# Mutating a nanobody against a DUF982 protein

The target is a DUF982 domain-containing protein from Mesorhizobium, possibly just one domain of it.

Target sequence: MTLVRPADGVSPGATRDGGAAMDEAWFSRPVPVANGISGEINNVLNANQAIDLLTKHWRGAGSQKHKTALRACRQAMNGGIAADLARDALIDAAREAHMLVE

Starting nanobody (VHH), numbered sequentially: QVQLQESGGGLVQAGGSLRLSCAASGNISGLLLAGWYRQAPGKEREFVAGIRGDTSILYADSVKGRFTISRDNAKNTVYLQMNSLKPEDTAVYYCAVSSGKPLYGPGYYTYWGQGTQVTVSS

Modelled complex:
């Protein structure tokens, strides 16, 4: 049985001397991203999903905004920055790539 | 294909309680992330609570201490117990489920329910 501690946003209180599996770095609001010609909309809920999108299916990979978003999302997963700062970087990259649903 | 059925919304007096349910059906294997979001009139949809598996839980600051998210994996159902309700909790509440990682291809899809109205009157 896993002990759960209250936590401010990062580790929702899985407790003990070790952390629970690192949280998903949940965004306060989803990021709506269109991928594919059909215009399917995927709501990105957290930095973990964002990393997967940024590494596997990104239009125009390698731009500065793309690199910044990937770095920010990885830092959010490690607790290095607030999840919503990574969200902002993802939005900027998605807008540049014409993947952001506004 | 995944279908989500939300239930448990309604009209309640301030200070009251409601329990929302979100039952998932279809090809739900690998959907480890579940959460509740809400949208009040004129506002953007916002995060309320999220759960990965049954141990990694996060709450928005505005609901912490009053709401409890839980999951029954045998029933493929996610719950939101809402206590000490306030008029500012009035919103359409949406269940979302998603994969944490793609298995064989793009697994970025988030599935949403149709929403259930929660109205808290003074």

Every structure here is a prediction, and every statement about binding is inferred from those structures, with nothing measured.

## Design 1

What do p.Ser98Ile and p.Tyr108His, both in CDR3, do to the starting nanobody?

They are predicted to improve binding greatly, and this design becomes the parent sequence. The starting nanobody has no reliable placement on the target. Now Ile98 rests against the target's Leu45 and Gln49, while His108 lies against its Asp52 and makes backbone hydrogen bonds with its Asn42 and Gln49. Isoleucine plausibly suits a leucine neighbor better than polar serine does, but neither mutation can be credited alone.

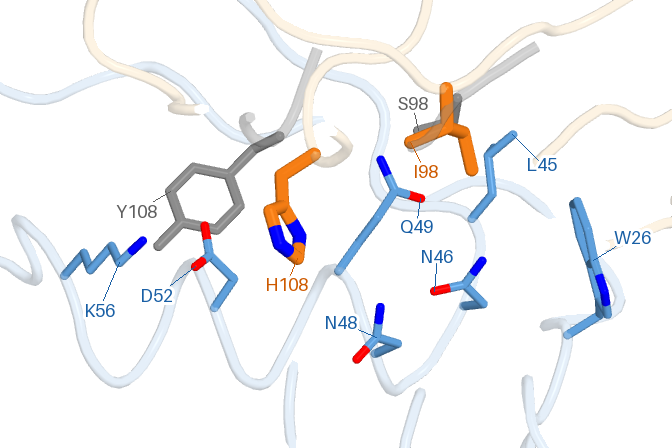
p.Ser98Ile and p.Tyr108His, with old side chains gray, new ones orange, and target residues including Leu45, Gln49 and Asp52 blue. Throughout, dashed lines are the polar contacts of just the one model drawn; the text follows the consensus of the predictions, so the two can differ.

## Design 2

How does CDR3 respond to p.Ile98Phe with p.Tyr109Leu?

The pair is predicted to impair binding severely, so the parent sequence stays. Phe98 keeps isoleucine's partners, the target's Leu45 and Gln49. Leu109 still meets the target's Asn42 but, lacking a hydroxyl, gives up tyrosine's hydrogen bond to its Glu40. The nanobody shifts, and its His108 loses backbone bonds to the target's Asn42 and Gln49. Either added bulk or the missing hydroxyl could be responsible.

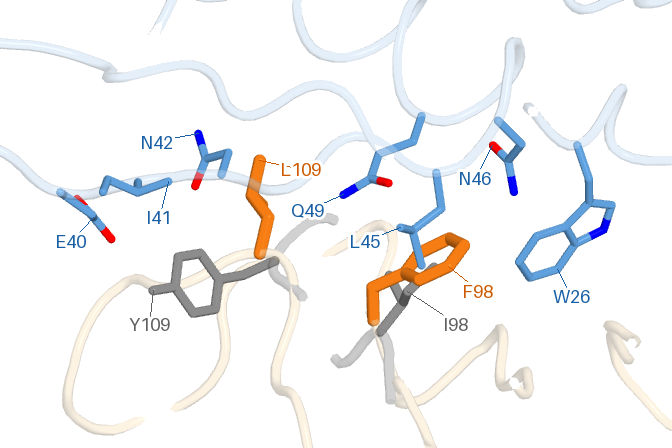
p.Ile98Phe and p.Tyr109Leu near the target's Glu40, Asn42, Leu45 and Gln49.

## Design 3

What follows from p.Ser56Asn and p.Leu58Arg in CDR2?

This combination is predicted to improve binding and becomes the parent sequence. Like leucine, Arg58 lies against the target's Trp26, but its charged tip adds a salt bridge to Asp23 in the same acidic loop. Nanobody residue 56 remains peripheral, grazing the target's Met22 and Glu24 instead of Asp23. The salt bridge is the likelier explanation, though it is not isolated.

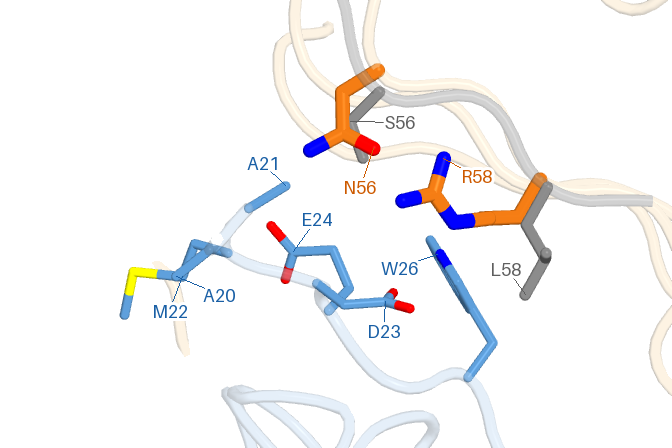
p.Ser56Asn and p.Leu58Arg beside the target's Met22, Asp23, Glu24 and Trp26.

## Design 4

What happens with p.Leu33Pro in CDR1 and p.Thr110Ile in CDR3?

They are predicted to impair binding and are dropped. Pro33 keeps leucine's contacts with the target's Glu24 and Trp26. Ile110 still touches the target's Asn43 and Leu45, but threonine's hydrogen bonds to its Asn42, Asn43 and Gln49 disappear. In the shifted complex, the nanobody's His108 also loses backbone bonds, while its Asn56 gains a bond to the target's Met22 backbone. Nonpolar contact alone seems insufficient at position 110.

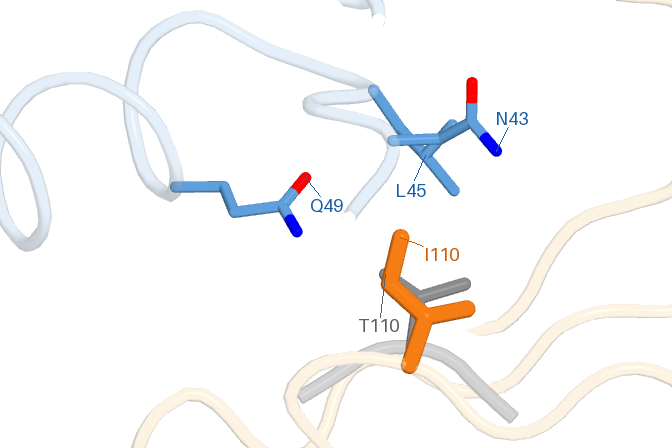
p.Thr110Ile near the target's Asn43, Leu45 and Gln49, with the old binder laid onto the new pose.

## Design 5

How do p.Gly50Leu in CDR2 and p.Tyr104Ser in CDR3 fare?

Predicted binding is badly impaired, with no dependable placement left, and the parent sequence stands. Gly50 skims the target's Trp26, where leucine may not fit. Tyr104 hydrogen-bonds to the target's Asn35 and Glu40 backbone and leans on its Asn42, a span serine probably cannot cover.

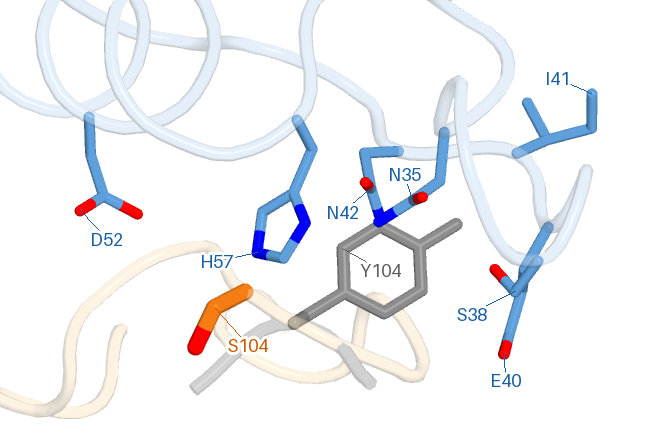
p.Tyr104Ser among the target's Asn35, Glu40 and Asn42.

## Design 6

What is the effect of p.Arg58Gly in CDR2 with p.Tyr104Arg in CDR3?

Binding is predicted to stay about the same, and the parent sequence is kept. Gly58 forfeits the salt bridge to the target's Asp23 and only brushes its Trp26. As the nanobody repositions, Arg104 trades tyrosine's hydrogen bonds for a salt bridge with the target's Glu40. One charge pair may compensate for the other.

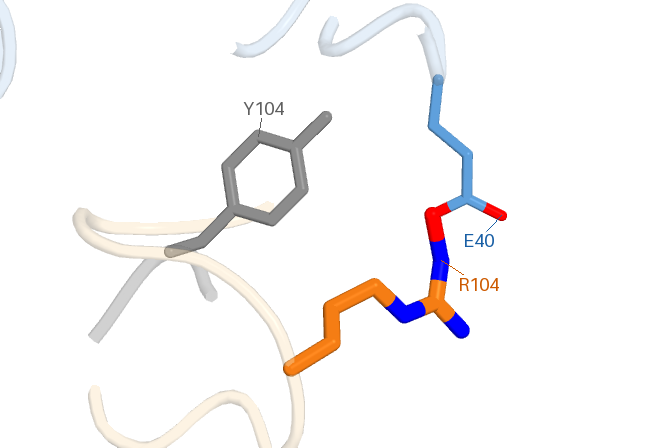
p.Tyr104Arg beside the target's Glu40, with the old binder laid onto the new pose.

## Design 7

What about p.Arg58Ser in CDR2 with p.Thr110Val in CDR3?

These are predicted to impair binding sharply and are discarded. Ser58 loses the salt bridge to the target's Asp23 and most contact with its Trp26. Val110 still meets the target's Asn43 and Leu45 but makes none of threonine's hydrogen bonds. The nanobody moves, and its Ile98, His108 and Tyr109 all lose contacts. Valine is shaped like threonine, which points to the hydroxyl, although losing the arginine may contribute.

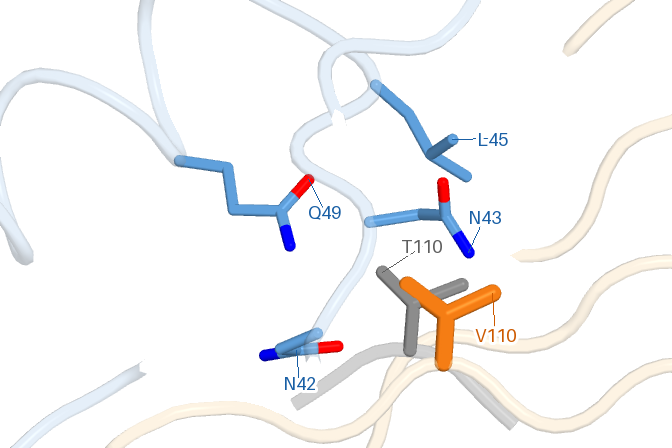
p.Thr110Val among the target's Asn42, Asn43, Leu45 and Gln49.

## Design 8

Where do p.Leu33Asn in CDR1 and p.Ile98His in CDR3 lead?

They are predicted to impair binding heavily, leaving the nanobody's position uncertain, and neither is kept. In the parent sequence, Leu33 touches the target's Glu24 and Trp26, and Ile98 its Leu45 and Gln49. Both replacements are more polar and may be poor partners for tryptophan and leucine.

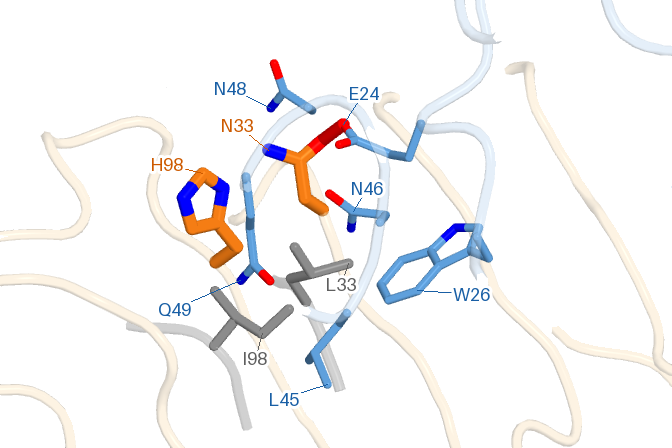
p.Leu33Asn and p.Ile98His near the target's Glu24, Trp26, Leu45 and Gln49.

## Design 9

What results from p.Asn56Pro in CDR2 and p.His108Gly in CDR3?

The prediction is strongly impaired binding, so the parent sequence remains. Neither new residue keeps a consistent contact. Asn56 has little to lose, but His108's hydrogen bonds to the target's Asn42, Gln49 and Asp52 vanish. The nanobody shifts and finds some new contacts, while its Thr110 loses bonds to the target's Asn42 and Asn43. Flexible glycine may let this stretch of CDR3 slip.

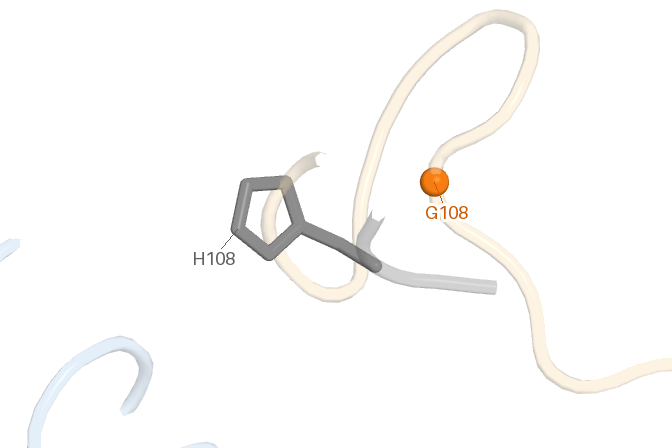
p.His108Gly, with the old binder laid onto the new pose and no target residue close enough to draw.

## Design 10

How do p.Arg52Glu in CDR2 and p.Tyr109Arg in CDR3 affect the complex?

Together they are predicted to impair binding greatly and are set aside. Arg52 forms a salt bridge with the target's Glu24, which a glutamate would be expected to repel. Glu52 holds no lasting contact, and the nanobody's Leu33 also leaves that glutamate. Arg109 gains a salt bridge to the target's Glu40 but loses tyrosine's contact with its Asn42 and hydrogen bond to its Ile41 backbone.

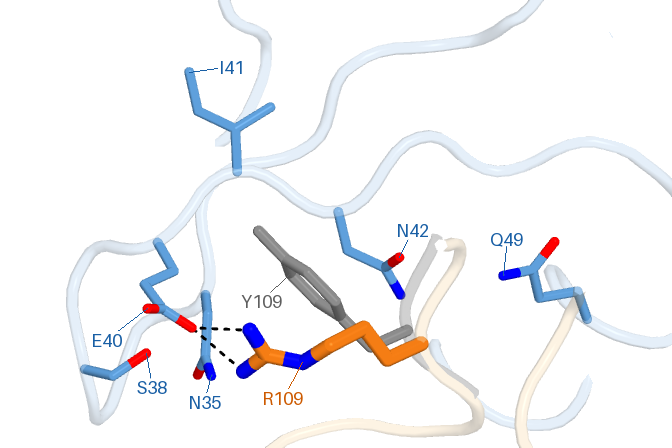
p.Tyr109Arg near the target's Glu40, Ile41 and Asn42.

## Design 11

What do p.Arg52Asn and p.Arg58Phe do in CDR2?

Binding is predicted to be severely impaired, with no trustworthy arrangement of the complex, and the parent sequence stays. The two arginines pair with the target's Glu24 and Asp23, respectively. Phenylalanine could in principle stack on the target's Trp26, but neither replacement offers this acidic loop a positive charge, which likely explains the loss.

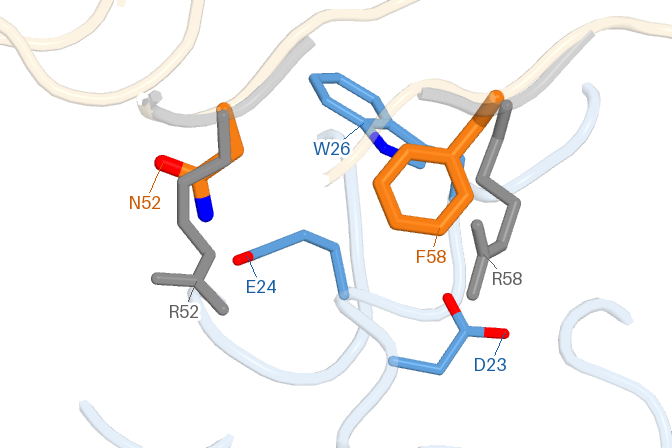
p.Arg52Asn and p.Arg58Phe near the target's Asp23, Glu24 and Trp26, with the variant laid onto the earlier pose.

## Design 12

What comes of p.Gly35Leu in CDR1 and p.Thr110Leu in CDR3?

This pair is predicted to impair binding markedly and is not retained. No convincing placement emerges. The nanobody's Gly35 lies just within reach of the target's Trp26, so leucine may crowd that spot. Leu110 lacks the hydroxyl that threonine offers the target's Asn43 and Gln49.

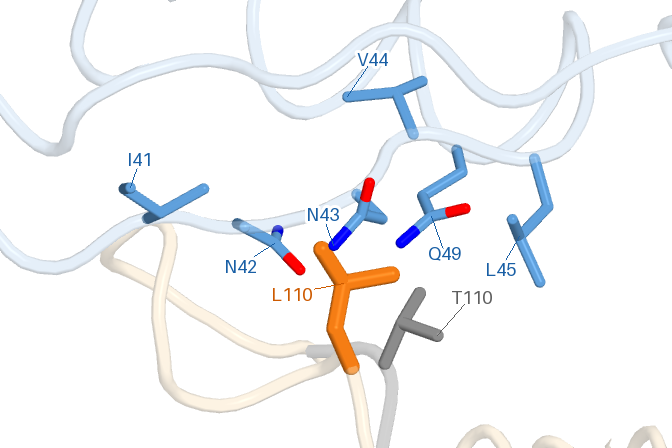
p.Thr110Leu near the target's Asn43, Leu45 and Gln49, with the variant laid onto the earlier pose.

## Design 13

How does the adjacent CDR3 pair p.Tyr109Val and p.Thr110Asp perform?

It is predicted to impair binding greatly, leaving the docking unresolved, and the parent sequence holds. Valine cannot reproduce tyrosine's side-chain hydrogen bond to the target's Ile41 backbone. Aspartate is polar, but normally cannot donate a hydrogen bond as threonine does, and it would put a charge beside the target's Leu45. Either could be costly.

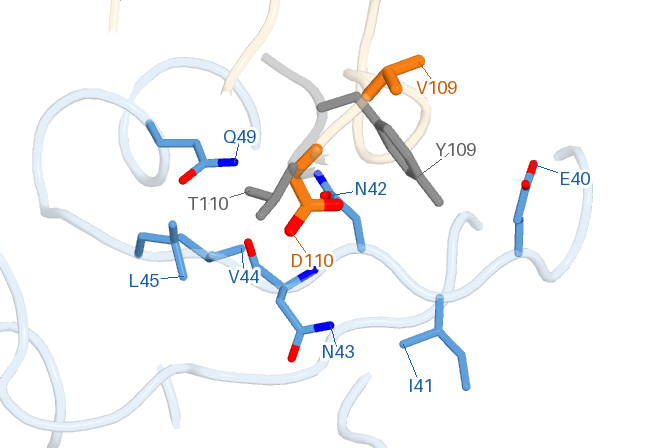
p.Tyr109Val and p.Thr110Asp near the target's Ile41, Asn42, Asn43 and Leu45, with the variant laid onto the earlier pose.

## Design 14

What happens with p.Leu33Ala in CDR1 and p.Pro106Ala in CDR3?

The two alanines are predicted to improve binding, giving a new parent sequence. Ala33 keeps leucine's contact with the target's Trp26 but not its Glu24, and the nanobody's framework Tyr37 comes off that tryptophan. Ala106 grazes the target's Lys56 and His57, whereas proline has no regular partner. These contacts do not explain the gain, though removing proline may let CDR3 settle differently.

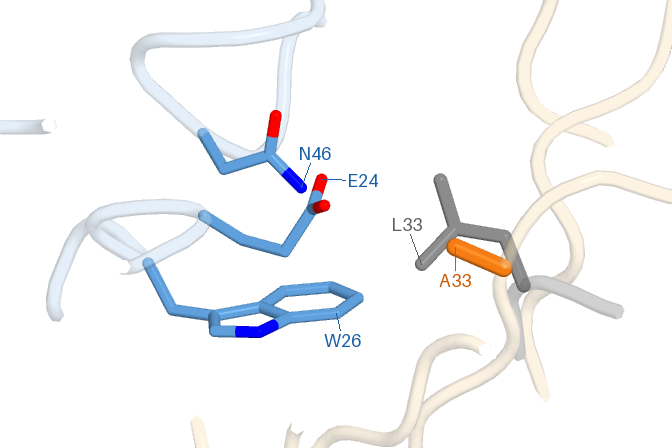
p.Leu33Ala beside the target's Glu24, Trp26 and Asn46.

## Design 15

What is the outcome of p.Arg52Ile in CDR2 with p.Ile98Ala in CDR3?

A steep impairment of binding is predicted, with no reliable placement, so both are dropped. Ile52 cannot form arginine's salt bridge to the target's Glu24. Alanine is probably too short to replace Ile98, which in this parent sequence spans the target's Trp26, Leu45 and Gln49.

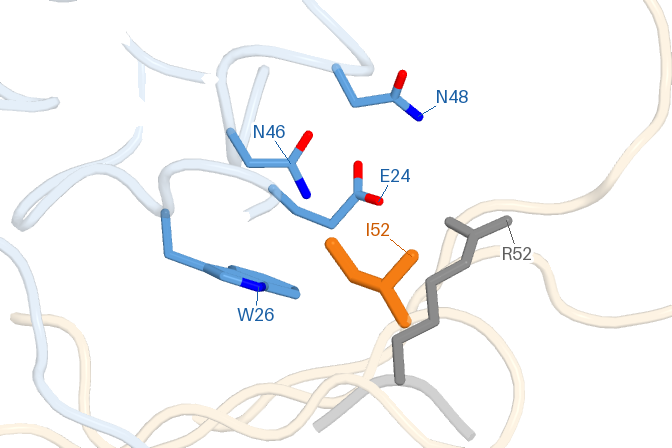
p.Arg52Ile near the target's Glu24 and Trp26.

## Design 16

How does CDR3 take p.His108Phe with p.Thr110Ser?

Predicted binding is essentially unchanged, and the parent sequence is retained. Phe108 loses histidine's side-chain bond to the target's Asp52 but preserves backbone bonds with its Asn42, Gln49 and Asp52. Ser110 loses threonine's bond to the target's Gln49 yet keeps those to its Asn42 and Asn43. The nanobody shifts, gaining and losing contacts elsewhere. The result suggests that the backbone matters at position 108 and the hydroxyl at 110.

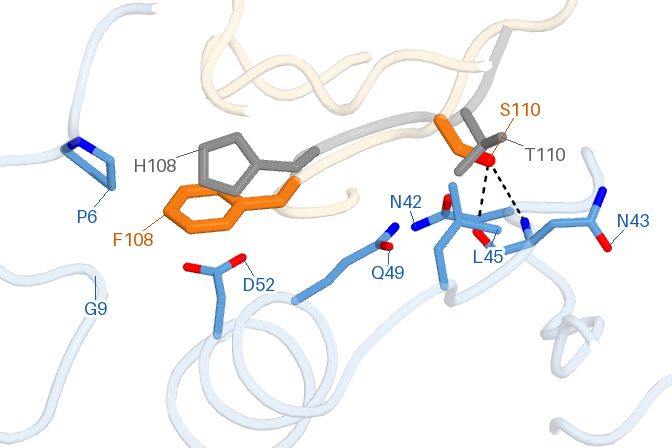
p.His108Phe and p.Thr110Ser among the target's Asn42, Asn43, Gln49 and Asp52.

## Design 17

What do p.Ile51Val in CDR2 and p.Gly107Phe in CDR3 bring?

They are predicted to impair binding and are not carried forward. Nanobody residue 51 only skims the target's Trp26 either way. Phe107 reaches the target's Asn35, Ile37, Leu53, Lys56 and His57, but glycine's backbone hydrogen bond to that histidine is gone. Wider contact may not repay the lost bond or a strained loop.

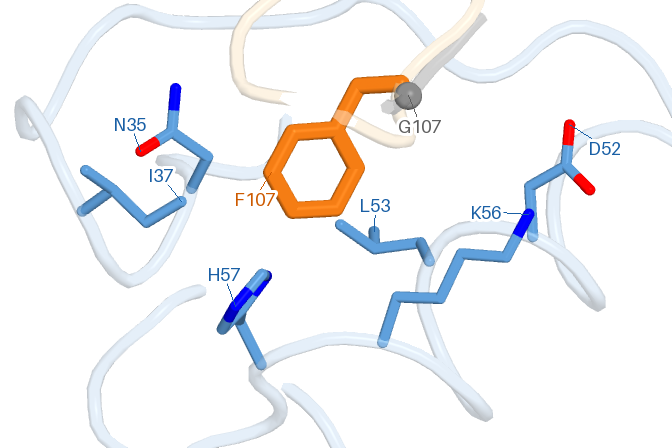
p.Gly107Phe among the target's Asn35, Ile37, Leu53, Lys56 and His57.

## Design 18

What changes with p.Ala106Leu and p.His108Gln in CDR3?

Binding is predicted to remain much as it is, so the parent sequence stays. Leu106 rests on the target's Asn35 instead of brushing its Lys56 and His57. Gln108, like phenylalanine, keeps the backbone bonds with the target's Asn42, Gln49 and Asp52 without histidine's side-chain bond, which again looks dispensable.

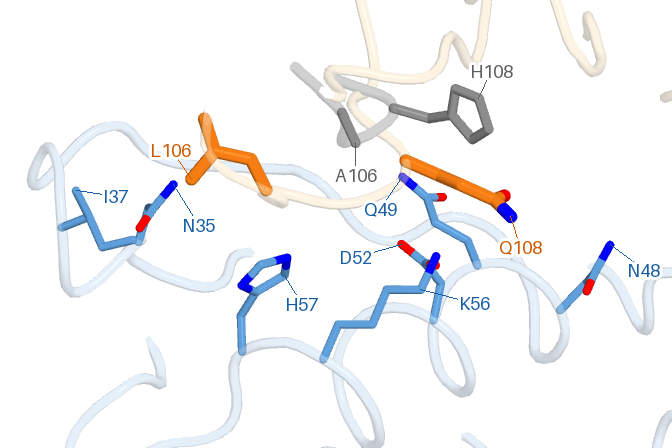
p.Ala106Leu and p.His108Gln near the target's Asn35, Gln49, Asp52, Lys56 and His57.

## The resulting nanobody

Design 14 is the best overall, with a confidently modelled interface and far better predicted binding than the start. It carries p.Leu33Ala, p.Ser56Asn, p.Leu58Arg, p.Ser98Ile, p.Pro106Ala and p.Tyr108His.

Its sequence: QVQLQESGGGLVQAGGSLRLSCAASGNISGLLAAGWYRQAPGKEREFVAGIRGDTNIRYADSVKGRFTISRDNAKNTVYLQMNSLKPEDTAVYYCAVISGKPLYGAGHYTYWGQGTQVTVSS

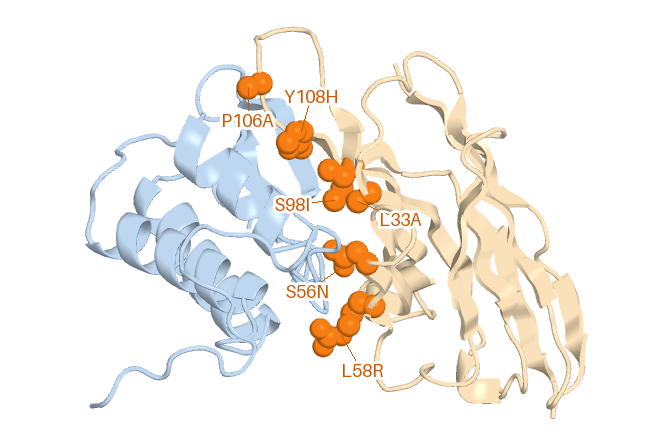
The final complex, with the target pale blue, the nanobody pale orange and side chains that differ from the start as orange spheres.

## What this target wants

The predictions favor a CDR3 that hydrogen-bonds along the target's Asn42, Asn43, Gln49, Asp52 and His57. On the nanobody, that means a small hydroxyl side chain at 110, tyrosine at 109 and glycine at 107. Position 108 works largely through its backbone and accepts histidine, phenylalanine or glutamine. Isoleucine at 98 suits the target's Trp26 and Leu45.

Positive charge is favored opposite the target's acids: nanobody Arg52 for Glu24, Arg58 for Asp23 and Lys101 for Glu40. Arg52 appears harder to replace than Arg58. Nanobody Ala33 and Phe47 cover the target's Trp26. Unmutated framework residues add support, with Tyr37 and Trp112 on the target's Pro30 and Leu45, and Glu44 paired with its Arg29.

Because every design changes two residues, the cautions are inferences. The predictions argue against nonpolar or acidic residues at nanobody position 110, glycine at 108, serine at 104, loss of the positive charge at 52, aromatic, polar or very small residues at 98, and bulky replacements for Gly35, Gly50 or Gly107.